Interviewer: The target is a carrier domain-containing protein from Pseudovibrio: MTYSQAIRSFICDELTTDVSADEIPEDYDLLASGVLDSLALVRLIAWLGETFSLPINEMDLAPEDFLSVKAIDDFILKHEQKAVA

The starting antibody Fv, numbered sequentially along each chain, is: VH: EVQLQESGPSLVKPSQTLSLTCSVTGDSVTSAGWSWIRKFPGNKLEYMGYIIPNGDAYYHPSLKSRISITRDTSKNQYYLQLNSVTTEDTATYYCARVNLYYWGQGTSVTVSS VL: DIVLTQSPATLSVTPGDSVSLSCRASQSISDDVHWYQQKSHESPRLLIKYASTLLSGIPSRFSGSGSGTDFTLSINSVETEDFGMYFCQQDYLAHLTFGGGTKLEIK

Predicted starting complex, target first:
């Protein structure tokens, strides 16, 4: 998991105040916990596009890509690999 | 192919600032994250921190008060600045892409009076 | 903090021997363990990601196993080019850490 600290900081600073960034397990279910509702998902996707220079308007996005810190990290890295190639 | 090369002084005096440069080729410093790692005498590795595509940096808490990671997008370089060094900062310093697949060669830095 | 404890610190073997290197985490970290080789005067080289996934170009004599707290790097029939340091690394929580390393040496 490569961008863990950045992702956790966004979740705890922008999406919720109830969870410590340092202690979120990588596989913690953000949907089941209520951290990630419809508004939070829109904000997360916007943040990813801006922060990591991802072409989100051209990407196939699925809710499964964002259910955990690990899933979000995998999503970023997958598209960075395509950009390098 | 992604290649990284560290450069900077090999000897720094205590209390001074250590400044290192990583030159990146084969990728852009703005299209990925880039990190600094160091290896102490005795083979202990420490992950120091990284910079992400928007220019924000994230640091290990033990270093947060004296570390800075920045970049220059026009030169395709990123930098480590470590303030107030002591002999305990003597190490080999590596730059690496954040996925830790691509590493520089490493540069040896000794902190000694 | 998640501490990775590698054992043994030094492992002396003859080429052709098969060996196992241990990495033990201070708490469960699922499969979020990665293994690196570092030979003298070289930078670290990623061998295995996520406990068991062998990277392209790494010889098949290397393998990894484990989940939770106990992880193993195995080398089947050590070759002379395999001597050096081996590190495990985790990034399950916010702060990435490395193990203390195992030195694989000839004897």
């Amino acid at each position: 998991m490569t961008y863990s600290q950045a992702i956790r900081s966004f979740i705890c600073d922008e999406l919720t105040t109830d969870v410590s960034a340092d202690e979120i397990p990588e596989d913690y279910d953000l949907l089941a916990s209520g951290v990630l509702d419809s508004l939070a998902l829109v904000r997360l996707i916007a943040w990813l596009g801006e922060t990591f220079s991802l072409p989100i308007n051209e990407m196939d996005l699925a809710p499964e890509d964002f259910l955990s810190v690990k899933a979000i990290d995998d999503f970023i890295l997958k598209h960075e690999q395509k950009a390098v190639a | 192919e992604v290649q990284l090369q560290e450069s900077g002084p090999s000897l720094v005096k205590p209390s001074q600032t250590l400044s290192l440069t990583c030159s990146v080729t084969g990728d852009s410093v703005t299209s990925a994250g880039w990190s600094w790692i160091r290896k102490f005498p005795g083979n202990k590795l420490e992950y120091m921190g990284y910079i992400i595509p928007n220019g924000d940096a994230y640091y290990h808490p033990s270093l947060k008060s004296r570390i800075s990671i920045t970049r220059d997008t026009s030169k395709n370089q990123y930098y480590l600045q470590l303030n107030s060094v002591t002999t305990e900062d003597t190490a080999t310093y590596y730059c690496a892409r954040v996925n830790l697949y691509y590493w520089g060669q490493g540069t040896s830095v000794t902190v000694s009076s | 903090d998640i501490v990775l404890t590698q054992s043994p610190a030094t492992l002396s073997v003859t080429p052709g021997d098969s060996v196992s290197l241990s990495c033990r985490a201070s708490q469960s970290i699922s499969d979020d363990v990665h293994w690196y080789q570092q030979k003298s005067h070289e930078s670290p080289r990623l061998l295995i990601k996520y406990a068991s996934t062998l990277l392209s170009g790494i010889p098949s004599r290397f393998s990894g196993s484990g989940s939770g707290t106990d992880f193993t790097l195995s080398i089947n029939s050590v070759e002379t080019e395999d001597f050096g340091m081996y590190f495990c690394q985790q990034d399950y929580l916010a702060h990435l850490t490395f193990g203390g390393g195992t030195k694989l040496e000839i004897k």

Designer: All structures and outcomes here come from computation, and none from experiment.

Interviewer: With H: and L: marking the antibody chains and target residues left unprefixed, what do H:A32L, H:P53S and H:V98Q do?

Designer: Computed binding goes down sharply. In CDR-H1, H:L32 reaches F52 and E80, and in CDR-H3, H:Q98 adds hydrogen bonds to T2. But the small, polar H:S53 in CDR-H2 gives up the proline's contact with F52. That may be the cost, though the swaps aren't separated. The starting design remains the template.

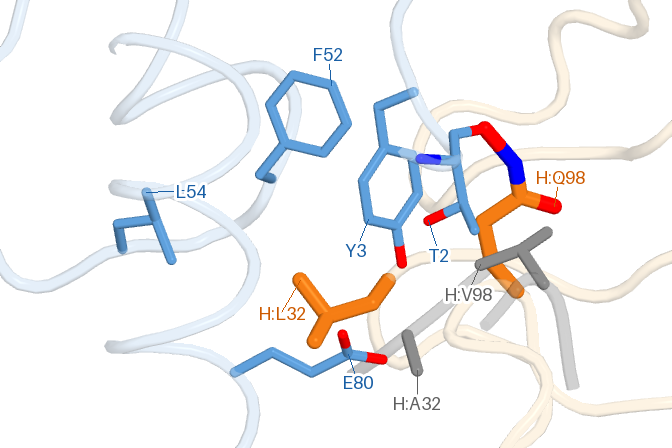
H:V98Q and H:A32L near T2, Y3, F52 and E80, with old side chains gray, new ones orange and target residues blue. Dashes in these pictures mark polar contacts in a single prediction; the text follows the consensus of the predictions, so the two can differ.

Interviewer: What about H:A32S, L:Y50R and L:Y92F?

Designer: This candidate scores below the template. H:S32 stays as peripheral as the alanine. L:R50 in CDR-L2 brings a positive charge against K70, which may repel it. In CDR-L3, L:F92 still lies against P25 and E26 but lacks the hydroxyl to bond with D27.

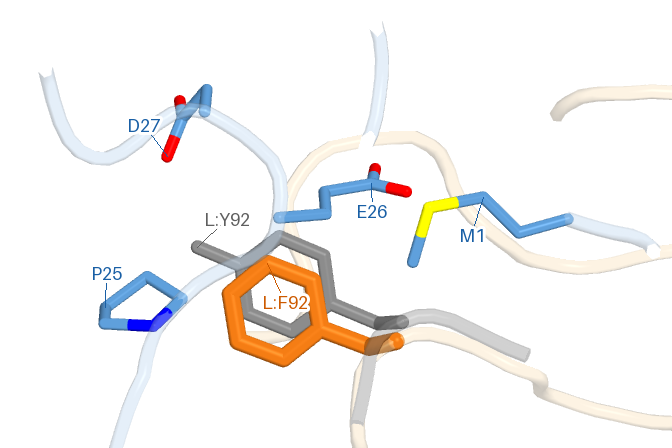
L:Y92F beside P25, E26 and D27.

Interviewer: And H:Y50Q, H:Y59N and L:Y92R?

Designer: Computed binding holds about level, so the template stays. In CDR-H2, H:Q50 exchanges the ring's contacts with Y3, Q5 and A6 for a hydrogen bond to the T2 backbone. H:N59 keeps its bond to Q5, which uses its main chain. L:R92 trades contact with P25 and E26 for a salt bridge to D27. Gains and losses may cancel.

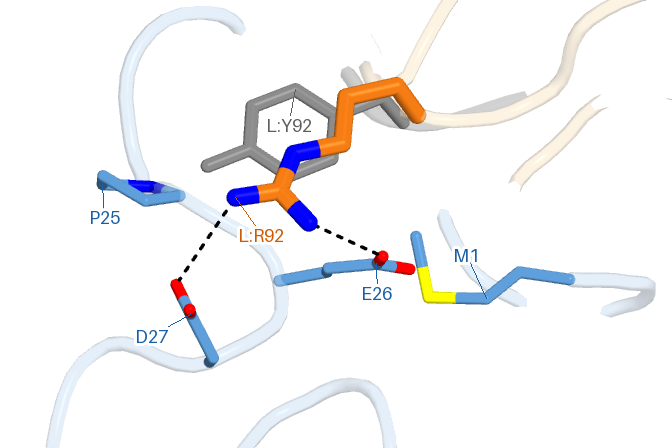
L:Y92R with P25, E26 and D27.

Interviewer: How does H:P53V fare alone?

Designer: It scores about the same and isn't kept. Valine rests against F52 as proline does, suggesting that either compact, nonpolar side chain suits this aromatic neighbor.

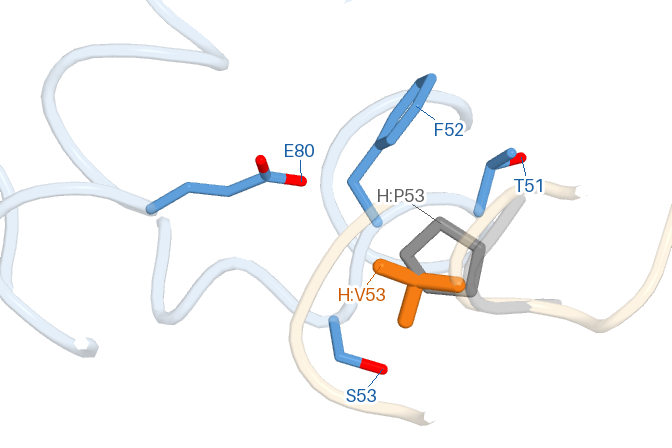
H:P53V next to T51, F52 and S53.

Interviewer: What happens with L:Y50F?

Designer: Predicted binding is essentially unchanged, as is the template. The tyrosine only grazes M1, K70 and D74, and phenylalanine grazes K70, so the hydroxyl seems to contribute little in this pose.

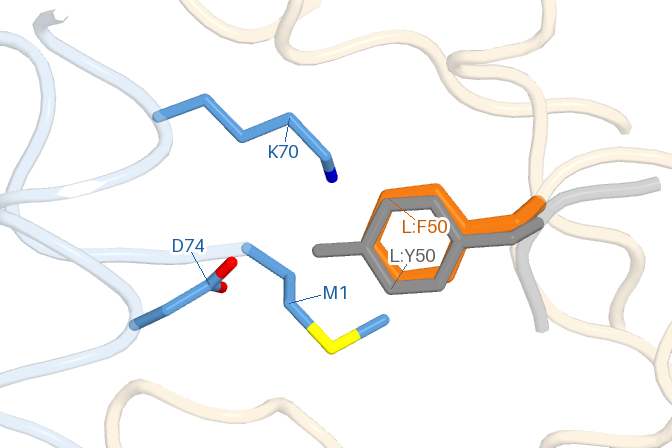
L:Y50F near M1, K70 and D74.

Interviewer: And H:N99D, in CDR-H3?

Designer: It is predicted to bind better and becomes the template. Both residues merely brush T2, so local contacts don't explain the gain. Elsewhere, L:Y92 gains a main-chain hydrogen bond with E26 and contact with D27, but those also appear with H:P53V, which brings no benefit.

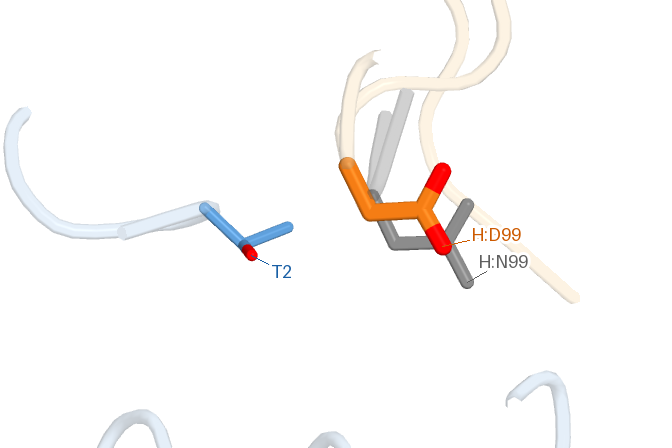
H:N99D beside T2.

Interviewer: What comes of H:Y50H, H:Y101Q and L:Y92P?

Designer: Computed binding goes down. The smaller H:H50 loses the tyrosine's grip on Y3, Q5 and A6, while H:Q101 hardly reaches the target. L:P92 has no amide hydrogen or hydroxyl to donate, and it loses P25, D27 and the main-chain bond with E26. Either ring's removal could contribute.

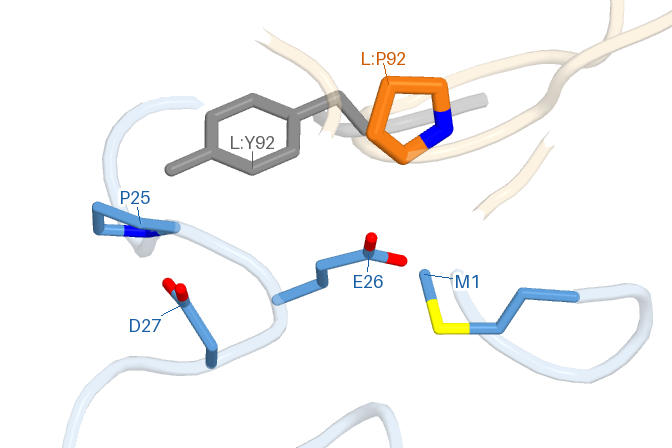
L:Y92P with P25, E26 and D27.

Interviewer: How about H:A32V, H:I52L and L:L93Y?

Designer: The candidate is expected to be a stronger binder, and all three swaps enter the template. H:V32 extends far enough to rest against E80. H:L52 in CDR-H2 preserves the largely hydrophobic contact with Y3, T51 and F52. In CDR-L3, L:Y93 leaves P25 for D22 and bonds to S4 through its backbone. L:Y50 also gains a bond to the M1 backbone. A closer fit is plausible, but no single swap can take the credit.

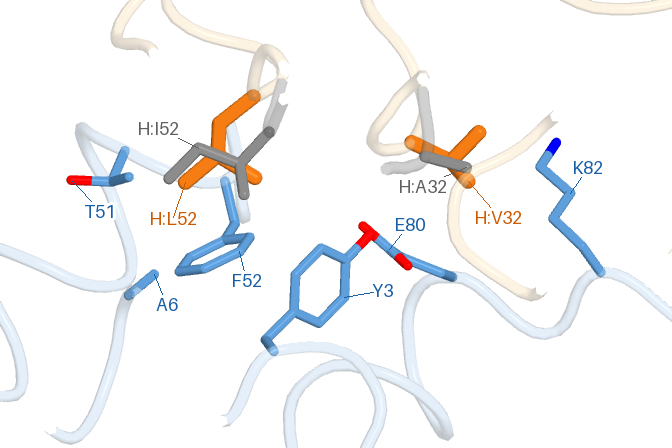
H:I52L and H:A32V among Y3, T51, F52 and E80.

Interviewer: What do H:S31D, H:L52M and L:D91A give?

Designer: A much weaker binder is expected. H:D31 in CDR-H1 puts an acid near E80, though contact is faint. H:M52 keeps the leucine's partners and adds A6. In CDR-L3, L:A91 gains a backbone bond to R8 but loses the aspartate's hydrogen bonds and close fit with M1. I suspect that loss, although it isn't isolated here.

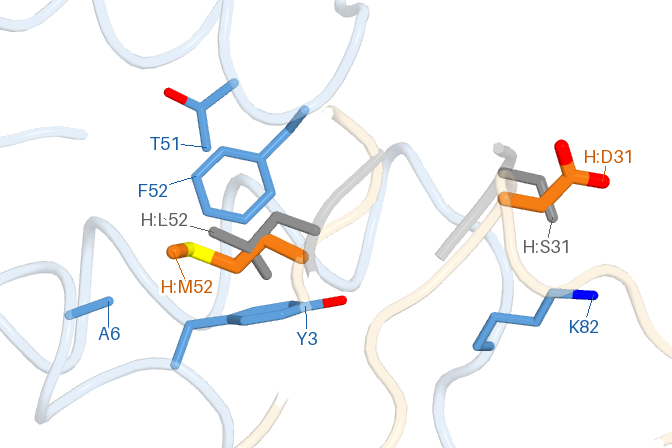
H:L52M and H:S31D with Y3, A6, T51, F52 and K82.

Interviewer: And H:N54D by itself?

Designer: Computed binding drops steeply. This CDR-H2 residue keeps both its main-chain bond and its contact with T51, so the local contacts don't show why. The new negative charge may be unwelcome near E50. Across the interface, L:Y92 and L:Y93 also lose their bonds to S4.

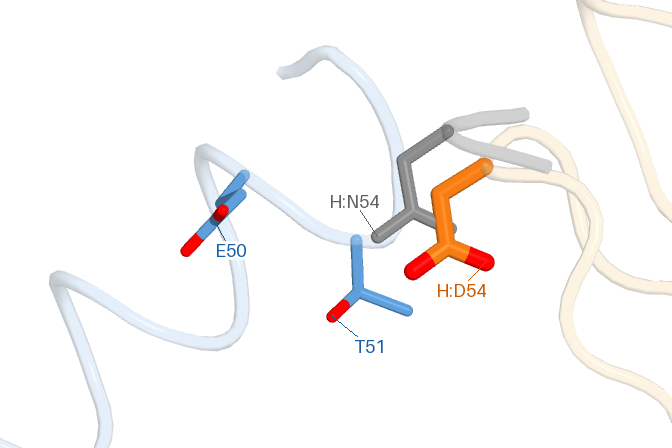
H:N54D beside E50 and T51.

Interviewer: What about H:S31R, H:L52Y and H:Y58D?

Designer: They are predicted to bind worse together. The long H:R31 reaches the E80 backbone, A83 and V84. However, the bulkier H:Y52 exchanges Y3 for A6, and H:D58 in CDR-H2 is too short to cover Q5, A6 and S9 as the ring does. New contacts at the edge apparently don't repay these losses.

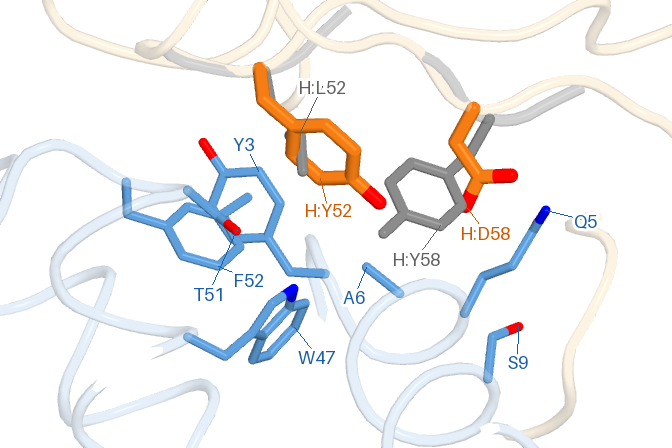
H:L52Y and H:Y58D near Y3, Q5, A6, S9, T51 and F52.

Interviewer: How does L:D91L do?

Designer: It scores far below the template. Leucine is similar in size to aspartate, but its side chain cannot accept a hydrogen bond. It lies against T2 and S4 and loses M1 altogether, while L:Y50 loses its bonds to M1 and K70. This single swap supports a polar anchor at the target's first residue.

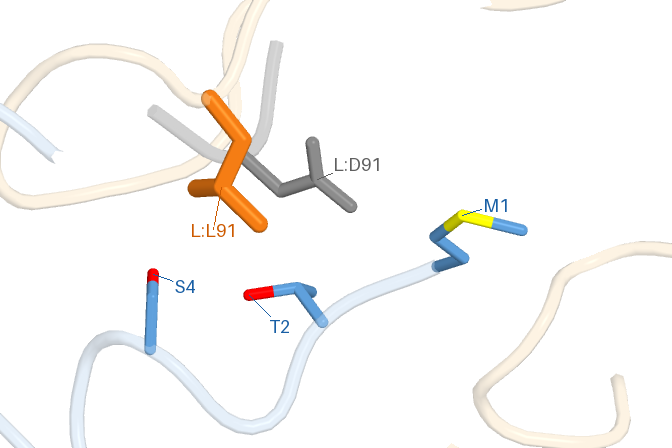
L:D91L with M1, T2 and S4.

Interviewer: And L:Y92M?

Designer: Computed binding barely moves, and the template stands. Methionine still covers P25 and E26 and keeps the backbone bond to R8. The bonds to S4 and E26 disappear, so they seem dispensable, as does the aromatic ring.

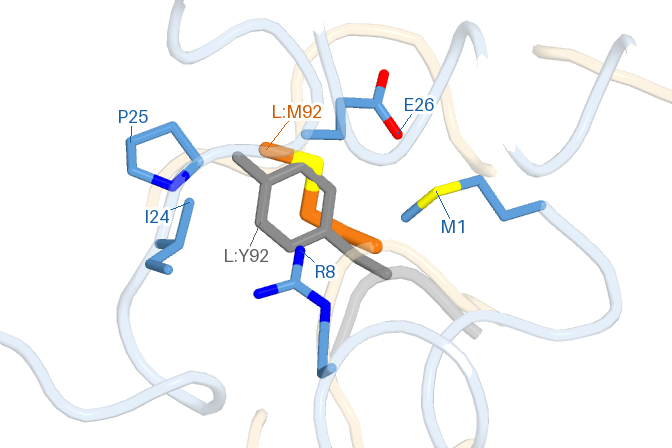
L:Y92M near R8, P25 and E26.

Interviewer: What follows from H:P53I, L:Y50L and L:Y92H?

Designer: This candidate is predicted to bind far worse. H:I53 spreads across T51, F52 and S53, but H:N54 loses its bond with T51 and H:G33 its bond to Y3, perhaps because the extra bulk shifts the heavy chain. L:L50 cannot bond to M1 or K70. L:H92 holds E26 but loses S4, R8 and P25. The blame can't be apportioned.

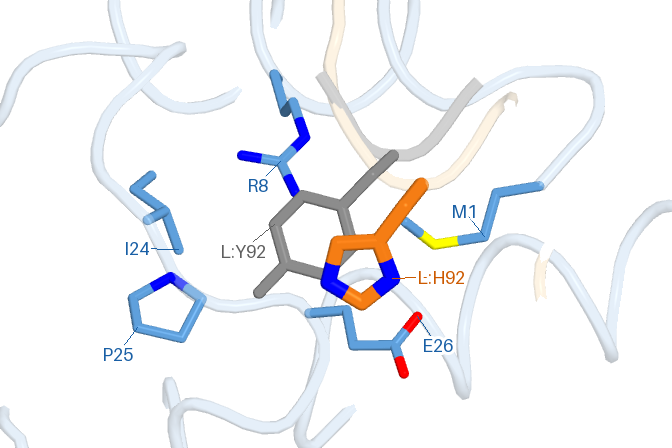
L:Y92H beside R8, P25 and E26.

Interviewer: What about L:I29V, L:H95Y and L:L96A?

Designer: Computed binding goes up, and this becomes the template. In CDR-L3, L:Y95 lays its larger ring against Q5, which histidine only skims. Positions L:29 in CDR-L1 and L:96 in CDR-L3 make no lasting target contact before or after, though smaller side chains could let the loops settle differently. The tyrosine offers the visible explanation, but it isn't tested alone.

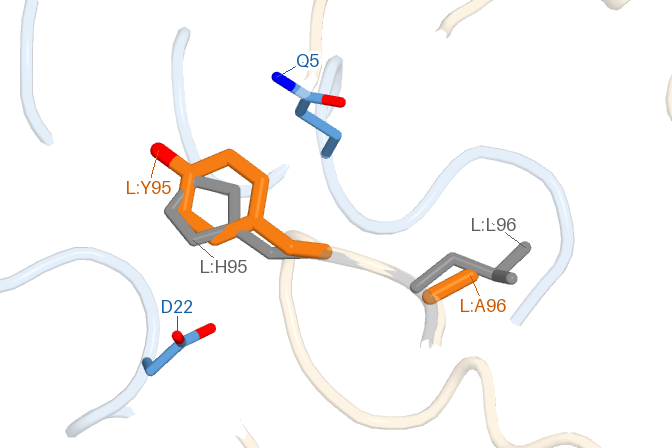
L:H95Y and L:L96A with Q5 and D22.

Interviewer: And H:Y50K, H:Y58W and L:D91N?

Designer: The result scores well below the template. H:K50 bonds to T2 and Q5 but abandons Y3 and A6. H:W58, despite its size, keeps Q5 and loses A6. The neutral L:N91 still bonds to the M1 backbone but loses the main-chain pairing and close fit. Several contacts along the target's N-terminal stretch thus erode together.

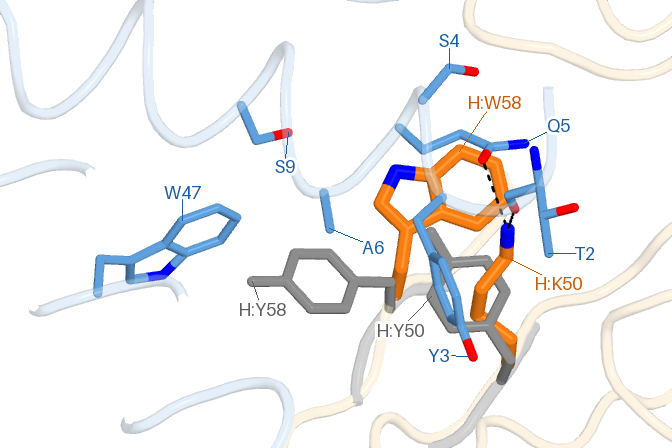
H:Y50K and H:Y58W near T2, Y3, Q5 and A6.

Interviewer: What do H:T30S, H:N54D and H:D99S do?

Designer: Predicted binding falls a long way. H:S30 in CDR-H1 and H:S99 remain marginal, near S53 and T2 respectively, and H:D54 keeps its T51 contacts. Still, H:N54D is very costly alone, and H:D99S removes an aspartate that helped earlier, so both are suspects. The light chain's hold on M1, S4 and D22 also loosens.

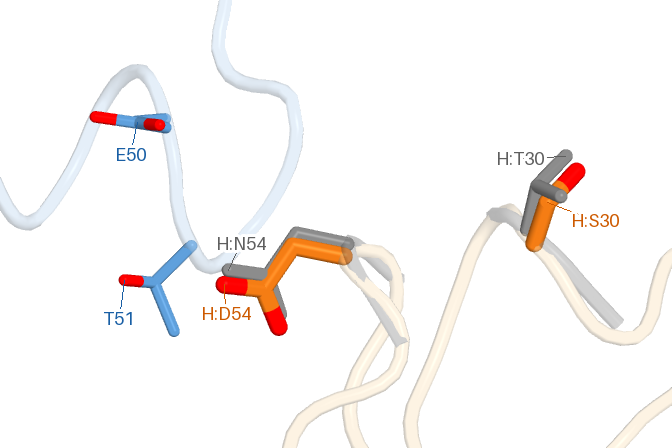
H:N54D and H:T30S with E50 and T51.

Interviewer: Which design comes out best overall?

Designer: The one carrying H:A32V, H:I52L, H:N99D, L:I29V, L:L93Y, L:H95Y and L:L96A. It is predicted to bind far better than the start, and its interface is modelled with confidence: VH: EVQLQESGPSLVKPSQTLSLTCSVTGDSVTSVGWSWIRKFPGNKLEYMGYILPNGDAYYHPSLKSRISITRDTSKNQYYLQLNSVTTEDTATYYCARVDLYYWGQGTSVTVSS VL: DIVLTQSPATLSVTPGDSVSLSCRASQSVSDDVHWYQQKSHESPRLLIKYASTLLSGIPSRFSGSGSGTDFTLSINSVETEDFGMYFCQQDYYAYATFGGGTKLEIK

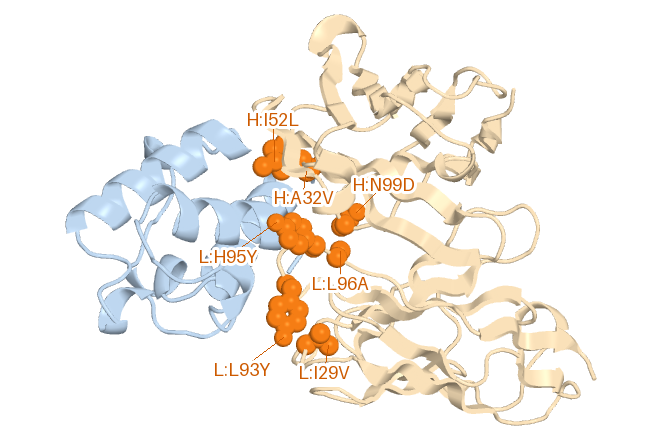
The final complex, with the target pale blue, the binder pale orange and side chains that differ from the start as orange spheres.

Interviewer: So what does this target want from a binder?

Designer: The predictions favor a close hold on its N-terminal stretch. That means aspartate at L:91 for M1, backbone bonds from H:G33 to Y3 and H:Y59 to Q5, and tyrosines at H:50, H:58 and L:95 covering Y3, Q5 and A6, although H:Y50Q is tolerated in one combination.

Around T51 and F52, they favor moderate nonpolar side chains, leucine at H:52 and proline or valine at H:53, with neutral asparagine at H:54. Tyrosine or methionine at L:92 suits P25 and E26. H:V32 against E80 and L:Y93 against D22 belong to a favorable combination, and H:D99 helps for reasons the contacts leave unclear.

The clearest things to avoid are aspartate at H:54 and leucine in place of L:D91. Combined swaps also caution against a positive charge facing K70, and against trading contacts around Y3 and A6 for new ones at the rim.